# Shaping a minibinder against a VapC family toxin

Target sequence: MLLTIDSQIWIYYFDPNAKENKNVEKWFEGILAKEEIMLSSIIPLEVAHNLYAVPDLDKLSTENLILKWVTQENITFIPVDTNIMLLALELLKANRSKGIGGRDCLILASMLAKDVEALVTHDKNLLKITSLLRIDPVFVPPLILNKGEEFNDSTFVSKKN

Starting binder sequence: NELYDLLDAINAELERLYKDGDASQEEIMALKKRMVEVVKAINKAEGNSHASMQKFKKRYGRR

Folding the sequences together gives this model.
């Protein structure tokens, strides 16, 4: 299955102090070896930006982790070109009232340009995008929302503790 | 392992260049390109499994 994995899921994967780390690591056991992953080129930069803010991770160690990650044979990066940027701007216009930011729209535009229909995310706003297959590996078992299926806030389980 | 020793040596050289402050961006990028080739060789030797990533996280993640 062709996946785009949101920056926050990668951040949980790399941050051993994140409450979500264990659930995400367990989900990744079956994924990194088997699934084809396509990511916007902004995702590794976004991940690095957030990991640099973690006090326990030094910047050179963060770069090594990101380098190991981005050199995996089953991971392909989608460069940003004019067509993807124009698509991202249209998505931003259509989705700005839904709490979806410009970086998210660039990720979504890259997915559309490469026909990636599965988004792995823990963002409630992205989970509401019914045109996608959505997977949230923070839940146990992972939450899977097929195309057309609505995200129901009453089924959401908080991971604050 | 010889590949991990080489990676550690490259990381040590990068730290030295950053500390000295005199290194050009070209010099830093040349070392990073070597770093990429070493990591690719590690990926091939270990495969692209979760276990290989967990080894990296243990060695270079935190502490």
């Amino acid at each position: 299955m062709l996946l785009t994995i949101d920056s926050q899921i990668w951040i949980y994967y790399f941050d051993p102090n994140a409450k979500e780390n264990k659930n995400v690591e367990k989900w990744f056991e079956g994924i990194l070896a088997k699934e084809e992953i396509m990511l916007s080129s902004i995702i590794p930069l976004e991940v690095a930006h957030n990991l640099y803010a973690v006090p326990d991770l030094d910047k050179l160690s963060t770069e090594n982790l990101i380098l190991k990650w981005v050199t995996q044979e089953n991971i392909t990066f989608i460069p940003v070109d004019t067509n993807i940027m124009l698509l991202a701007l249209e998505l931003l216009k259509a989705n700005r009232s839904k709490g979806i930011g410009g970086r998210d729209c660039l990720i979504l535009a890259s997915m559309l340009a490469k026909d990636v229909e599965a988004l792995v995310t823990h963002d409630k706003n992205l989970l509401k995008i019914t045109s996608l297959l959505r997977i949230d590996p923070v839940f146990v078992p992972p939450l899977i929302l097929n195309k057309g299926e609505e995200f129901n806030d009453s089924t959401f389980v908080s991971k604050k503790n | 392992n010889e590949l991990y020793d080489l990676l550690d040596a490259i990381n040590a050289e990068l730290e030295r260049l950053y500390k000295d402050g005199d290194a050009s961006q070209e010099e830093i990028m040349a070392l990073k390109k070597r770093m990429v080739e070493v990591v690719k060789a590690i990926n091939k030797a270990e495969g692209n499994s979760h276990a290989s990533m967990q080894k990296f996280k243990k060695r270079y993640g935190r502490r």

The target was a VapC family toxin of a type II toxin-antitoxin system from a Candidatus Lokiarchaeota archaeon, and the binder was a three-helix protein of 63 residues. The site centred on the target helix bearing L60, E63, N64, L65, L67, K68 and T71. It also took in the target's helical Y13, F14, E25 and E29, and loops around P16, L57 and N74.

All structures and binding outcomes here were computed rather than measured. Each mutant carried one replacement in the incumbent, the best design up to that point, and was judged against it.

## 1. N to K at position 11

With N to K at position 11, in the binder's first helix, predicted binding paralleled the incumbent's. The asparagine had made a hydrogen bond to target N64, and the longer, positively charged lysine did the same. Elsewhere, binder K44 gained contact with target E73, while some packing on target L60 and Y13 was lost. The starting design remained the incumbent.

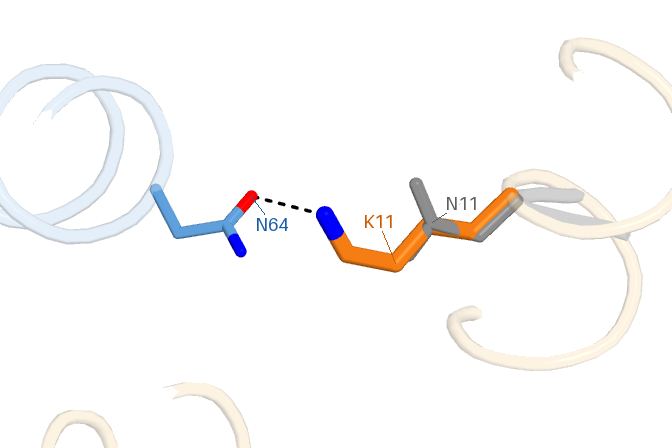
N to K at position 11 beside target N64, with the old side chain in gray, the new one in orange and the target in blue. These views use one predicted model apiece and draw its polar contacts as dashes; the text follows the consensus of the predictions, so the two can differ.

## 2. K to Y at position 32

In silico, K to Y at position 32, in the second helix, left affinity about the same. The lysine had formed a salt bridge with target E63, whereas the tyrosine lay against both E63 and L67. The ring's packing may have made up for the lost charge pair. With no net advantage, the replacement was not kept.

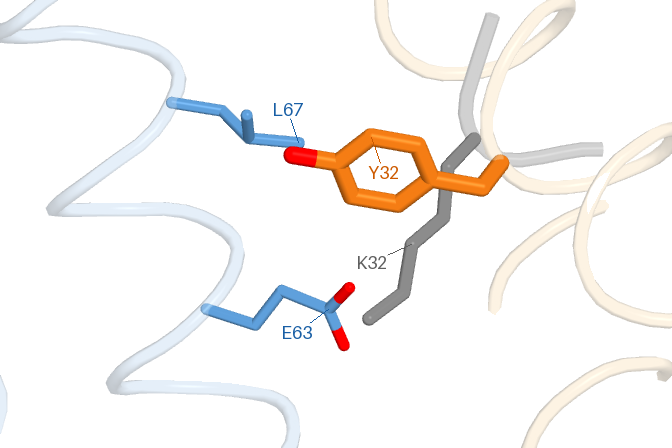
K to Y at position 32, with target E63 and L67.

## 3. K to R at position 40

The mutant with K to R at position 40 looked like neither a better nor a worse binder in the prediction. Both side chains rested on target T71 from the second helix. Each offers a long stem and a positive tip, and arginine's extra hydrogen-bond donors found no steady target partner. Lysine stayed.

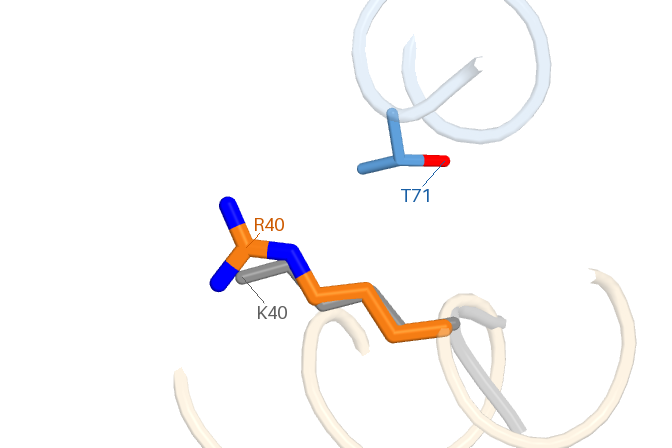
K to R at position 40, next to target T71.

## 4. R to H at position 62

Relative to the incumbent, R to H at position 62 was predicted to make an equivalent binder. In the binder's terminal loop, arginine had packed against target P16, and histidine preserved that contact. The proline apparently accepted a compact ring as readily as a long side chain, and the incumbent stood.

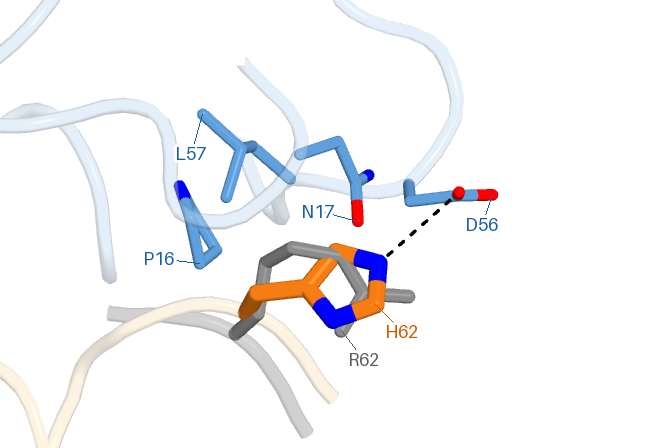
R to H at position 62, among target P16, N17, D56 and L57.

## 5. K to Q at position 44

After K to Q at position 44, modelled binding was on a par with the incumbent's. This second-helix lysine had no stable contact with the target, and the neutral glutamine only grazed target E73. Binder Y60 also picked up contact with target L65. Position 44 seemed too peripheral for this exchange to matter, and lysine was retained.

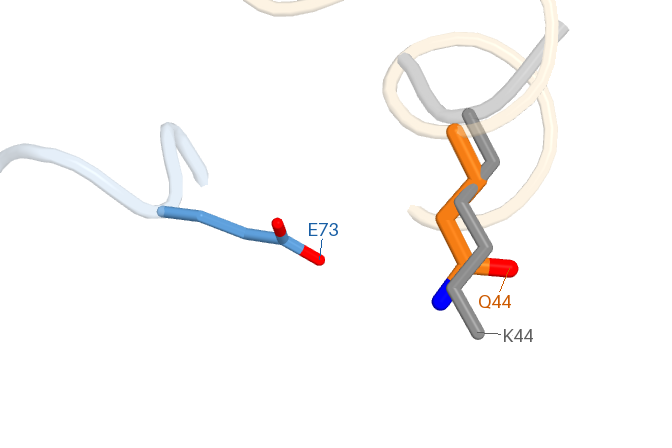
K to Q at position 44, near target E73.

## 6. N to H at position 11

N to H at position 11 was not expected to alter affinity. Asparagine's hydrogen bond to target N64 gave way to packing of the histidine ring on target L60. Binder L14, K32 and K57 gained packing on target L60, E63 and F14, respectively, while binder N43 lost its packing on target K68. These gains and losses may have cancelled, and asparagine stayed.

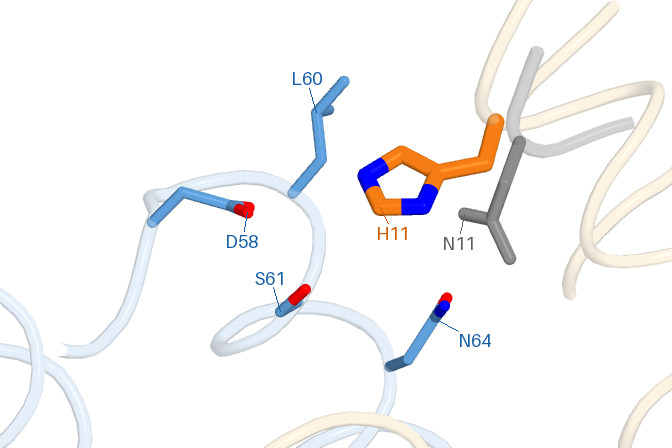
N to H at position 11, with target D58, L60, S61 and N64.

## 7. E to K at position 15

The mutant with E to K at position 15 looked like a better binder in the prediction, and became the incumbent. The glutamate, in the first helix, had packed against target L60. Lysine only brushed that leucine, but the neighbouring binder L14 now settled against it.

That leucine pairing could have buried more nonpolar surface, although it had also appeared in the previous mutant without benefit. The charge reversal may therefore have mattered, since target L60 lies near the acidic D58 and E63, but no new salt bridge appeared to confirm this.

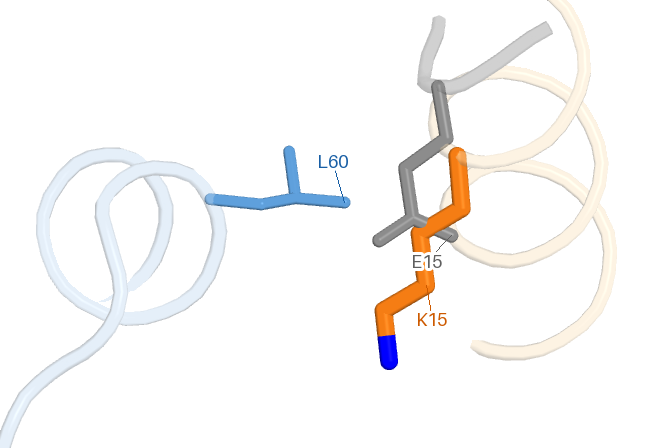
E to K at position 15, beside target L60.

## 8. L to F at position 7

Against the new incumbent, L to F at position 7 gave an equivalent binder by computation. The first-helix leucine had scarcely reached target N64, whereas the larger phenylalanine packed against it. Binder E46 gained a salt bridge to target K68, but binder L14 and Y60 lost their packing on target L60 and N64, respectively. The extra bulk seemed only to redistribute contacts, and it was not carried forward.

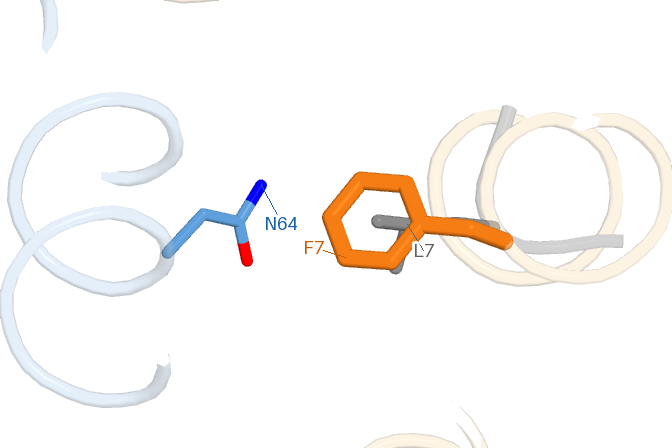
L to F at position 7, with target N64.

## 9. F to K at position 56

With F to K at position 56, predicted binding fell far below the incumbent's. The phenylalanine, in the third helix, had lain against target N64 and K68. The mutant could not be placed reliably on the target, so its contacts were unknown. Plausibly, losing the broad ring and putting a positive charge beside target K68 both hurt. Phenylalanine stayed.

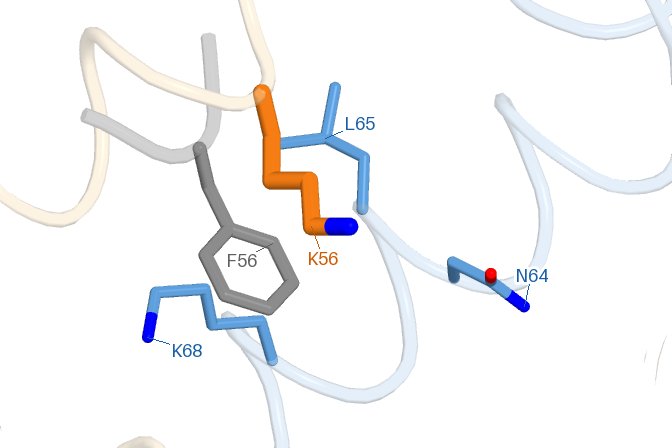
F to K at position 56, with target N64, L65 and K68.

## 10. V to D at position 39

In silico, V to D at position 39 lowered affinity sharply. From the second helix, valine had nestled against target L67 and K68, but no dependable binding arrangement emerged with aspartate. A carboxylate is costly to shield from water, and the nearby lysine probably could not compensate at a spot suited to nonpolar packing. The mutant was dropped.

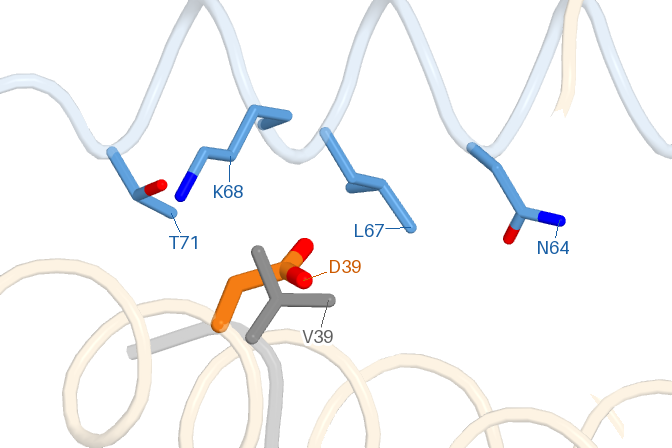
V to D at position 39, among target N64, L67, K68 and T71.

## 11. F to Q at position 56

The mutant with F to Q at position 56 looked like a worse binder in the model and was not kept. Glutamine packed against target L65 and K68 in place of N64 and K68, and binder Y60 also lost its packing on N64. New polar links formed, including binder E46 to target K68 and binder S49 to target N74. They apparently could not replace the flat aromatic surface.

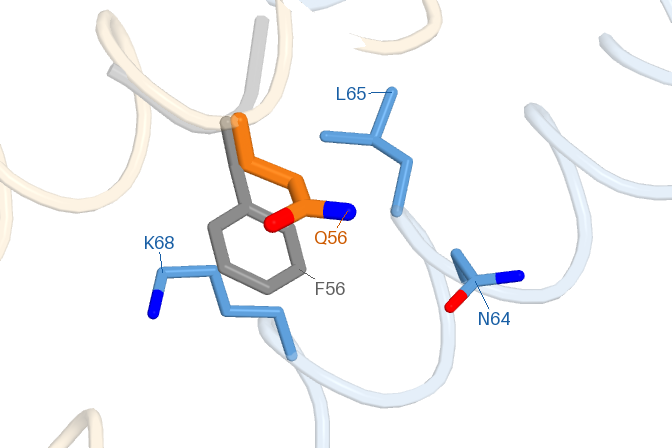
F to Q at position 56, beside target N64, L65 and K68.

## 12. K to M at position 57

K to M at position 57 was predicted to make a far better binder, which became the incumbent with K15 retained. The third-helix lysine had formed a salt bridge with target E25 and a hydrogen bond to the backbone of target Y13. Methionine gave up both and packed against target Y13, F14 and L65.

This aromatic and aliphatic patch probably suited a flexible, uncharged side chain better than a charged one. Shifts elsewhere may have contributed too, as binder N48 gained hydrogen bonds to the backbone of target A33 and E73, and contact with N74.

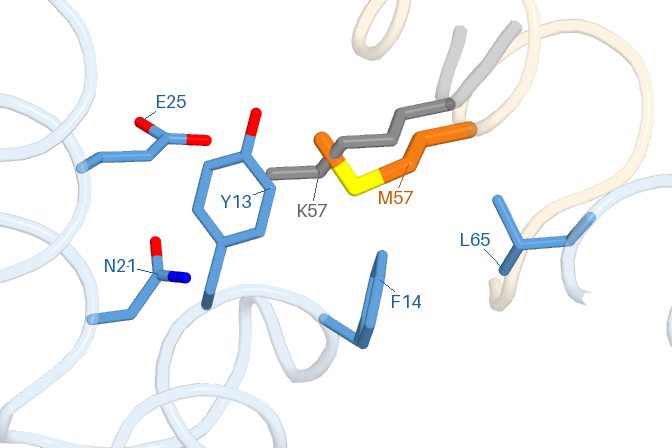
K to M at position 57, with target Y13, F14, N21, E25 and L65.

## 13. F to D at position 56

With F to D at position 56, the mutant underperformed the incumbent in predicted binding. Phenylalanine had by now been touching target N64, L65 and K68, whereas aspartate kept only K68, adding a salt bridge to it. Binder N48 also lost its contacts with target A33 and N74. A complementary charge seemed a poor trade for the ring's coverage, so phenylalanine remained.

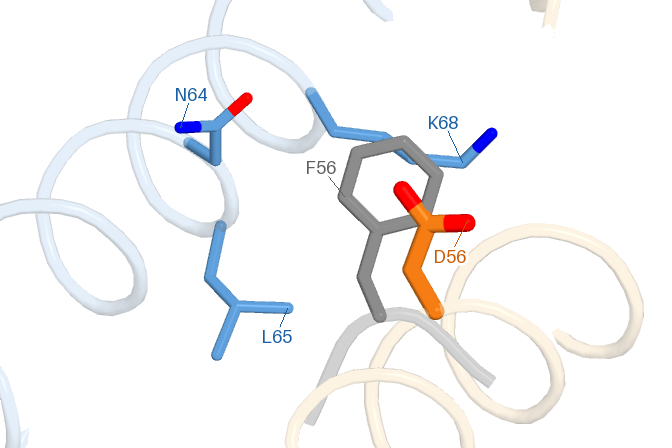
F to D at position 56, near target N64, L65 and K68.

## 14. N to P at position 48

N to P at position 48 was expected to raise affinity greatly, and it joined K15 and M57 in the incumbent. In the loop between the second and third helices, asparagine had hydrogen-bonded to the backbone of target A33 and E73 and touched Q72 and N74. Proline kept only the contact with N74. Meanwhile, target K68 gained a salt bridge from binder E46 and a hydrogen bond to its backbone from binder N43.

Contacts alone did not explain the gain, since both links to K68 had also appeared in poorer mutants. Proline restricts backbone rotation, so it may have held the loop in a shape that presented both helices well.

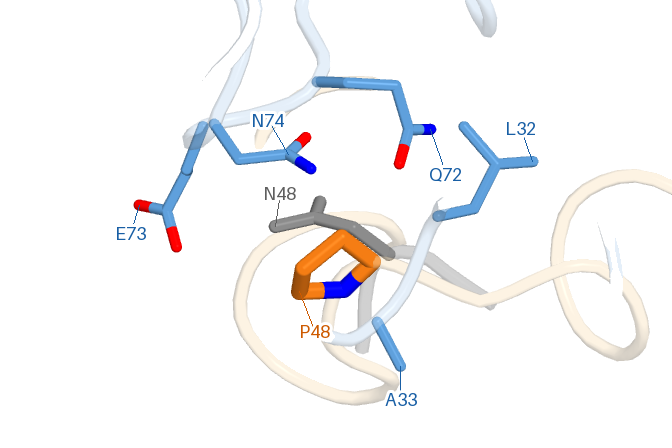
N to P at position 48, with target L32, A33, Q72, E73 and N74.

## 15. N to D at position 11

The mutant with N to D at position 11 looked like a far worse binder in the prediction and was discarded. Aspartate kept the hydrogen bond to target N64 but lost the packing that asparagine now made on L60. Binder M35 lost contact with target E63, and binder N43 lost some of its links to target K68 and Q72.

Lysine and histidine had been tolerated here in the starting design, which pointed to the negative charge as the likely problem. Repulsion from target D58 and E63 would also fit the result at binder position 15.

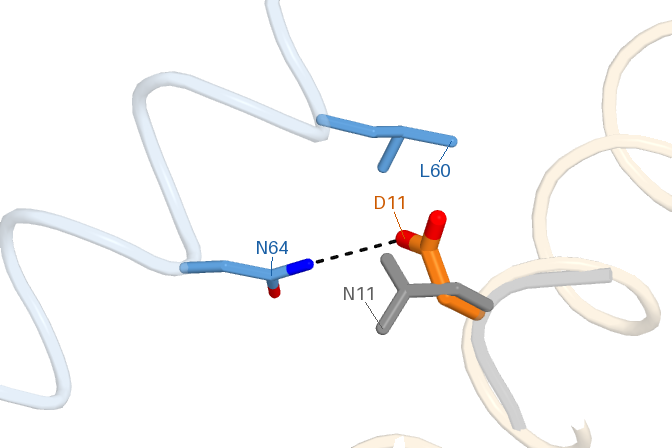
N to D at position 11, beside target L60 and N64.

## 16. F to L at position 56

Relative to the incumbent, F to L at position 56 was computed to make a much poorer binder, and it was not kept. Leucine reached target N64 and K68, as phenylalanine had, and L65 as well. However, binder M53 and M57 both lost their packing on target Y13. The branched side chain may have seated the third helix differently from the flat ring, suggesting that hydrophobicity alone was not enough here.

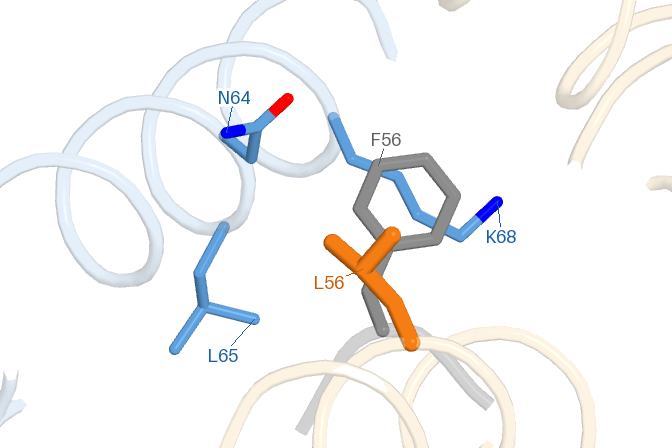
F to L at position 56, among target N64, L65 and K68.

## The final design and what the target wanted

The best design was mutant 14, combining E to K at position 15, N to P at position 48 and K to M at position 57. It was predicted to bind far better than the starting design, with a confidently modelled interface.

Final binder sequence: NELYDLLDAINAELKRLYKDGDASQEEIMALKKRMVEVVKAINKAEGPSHASMQKFMKRYGRR

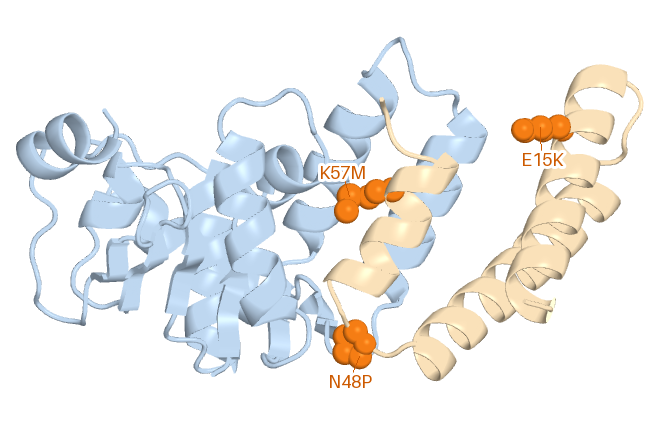
The final complex, with the target in pale blue, the binder in pale orange and the side chains that differ from the start as orange spheres.

The predictions favored a nonpolar core on the binder: valine at 39 against target L67 and K68, an aromatic ring at 56 over target N64 and K68, and methionine at 57 on target Y13 and F14. Binder M35, V36 and M53 extended that packing, while binder N43, E46 and S52 made polar links to target K68, though none of these was varied. Around the core, the models preferred proline in the loop at 48, lysine over glutamate at 15, and a polar side chain without negative charge at 11.

Binder positions 7, 32, 40, 44 and 62 each tolerated the one alternative tried, without gain. The predictions argued against acidic residues at 11, 15 and 39, and against exchanging the ring at 56 for a charged, polar or aliphatic side chain.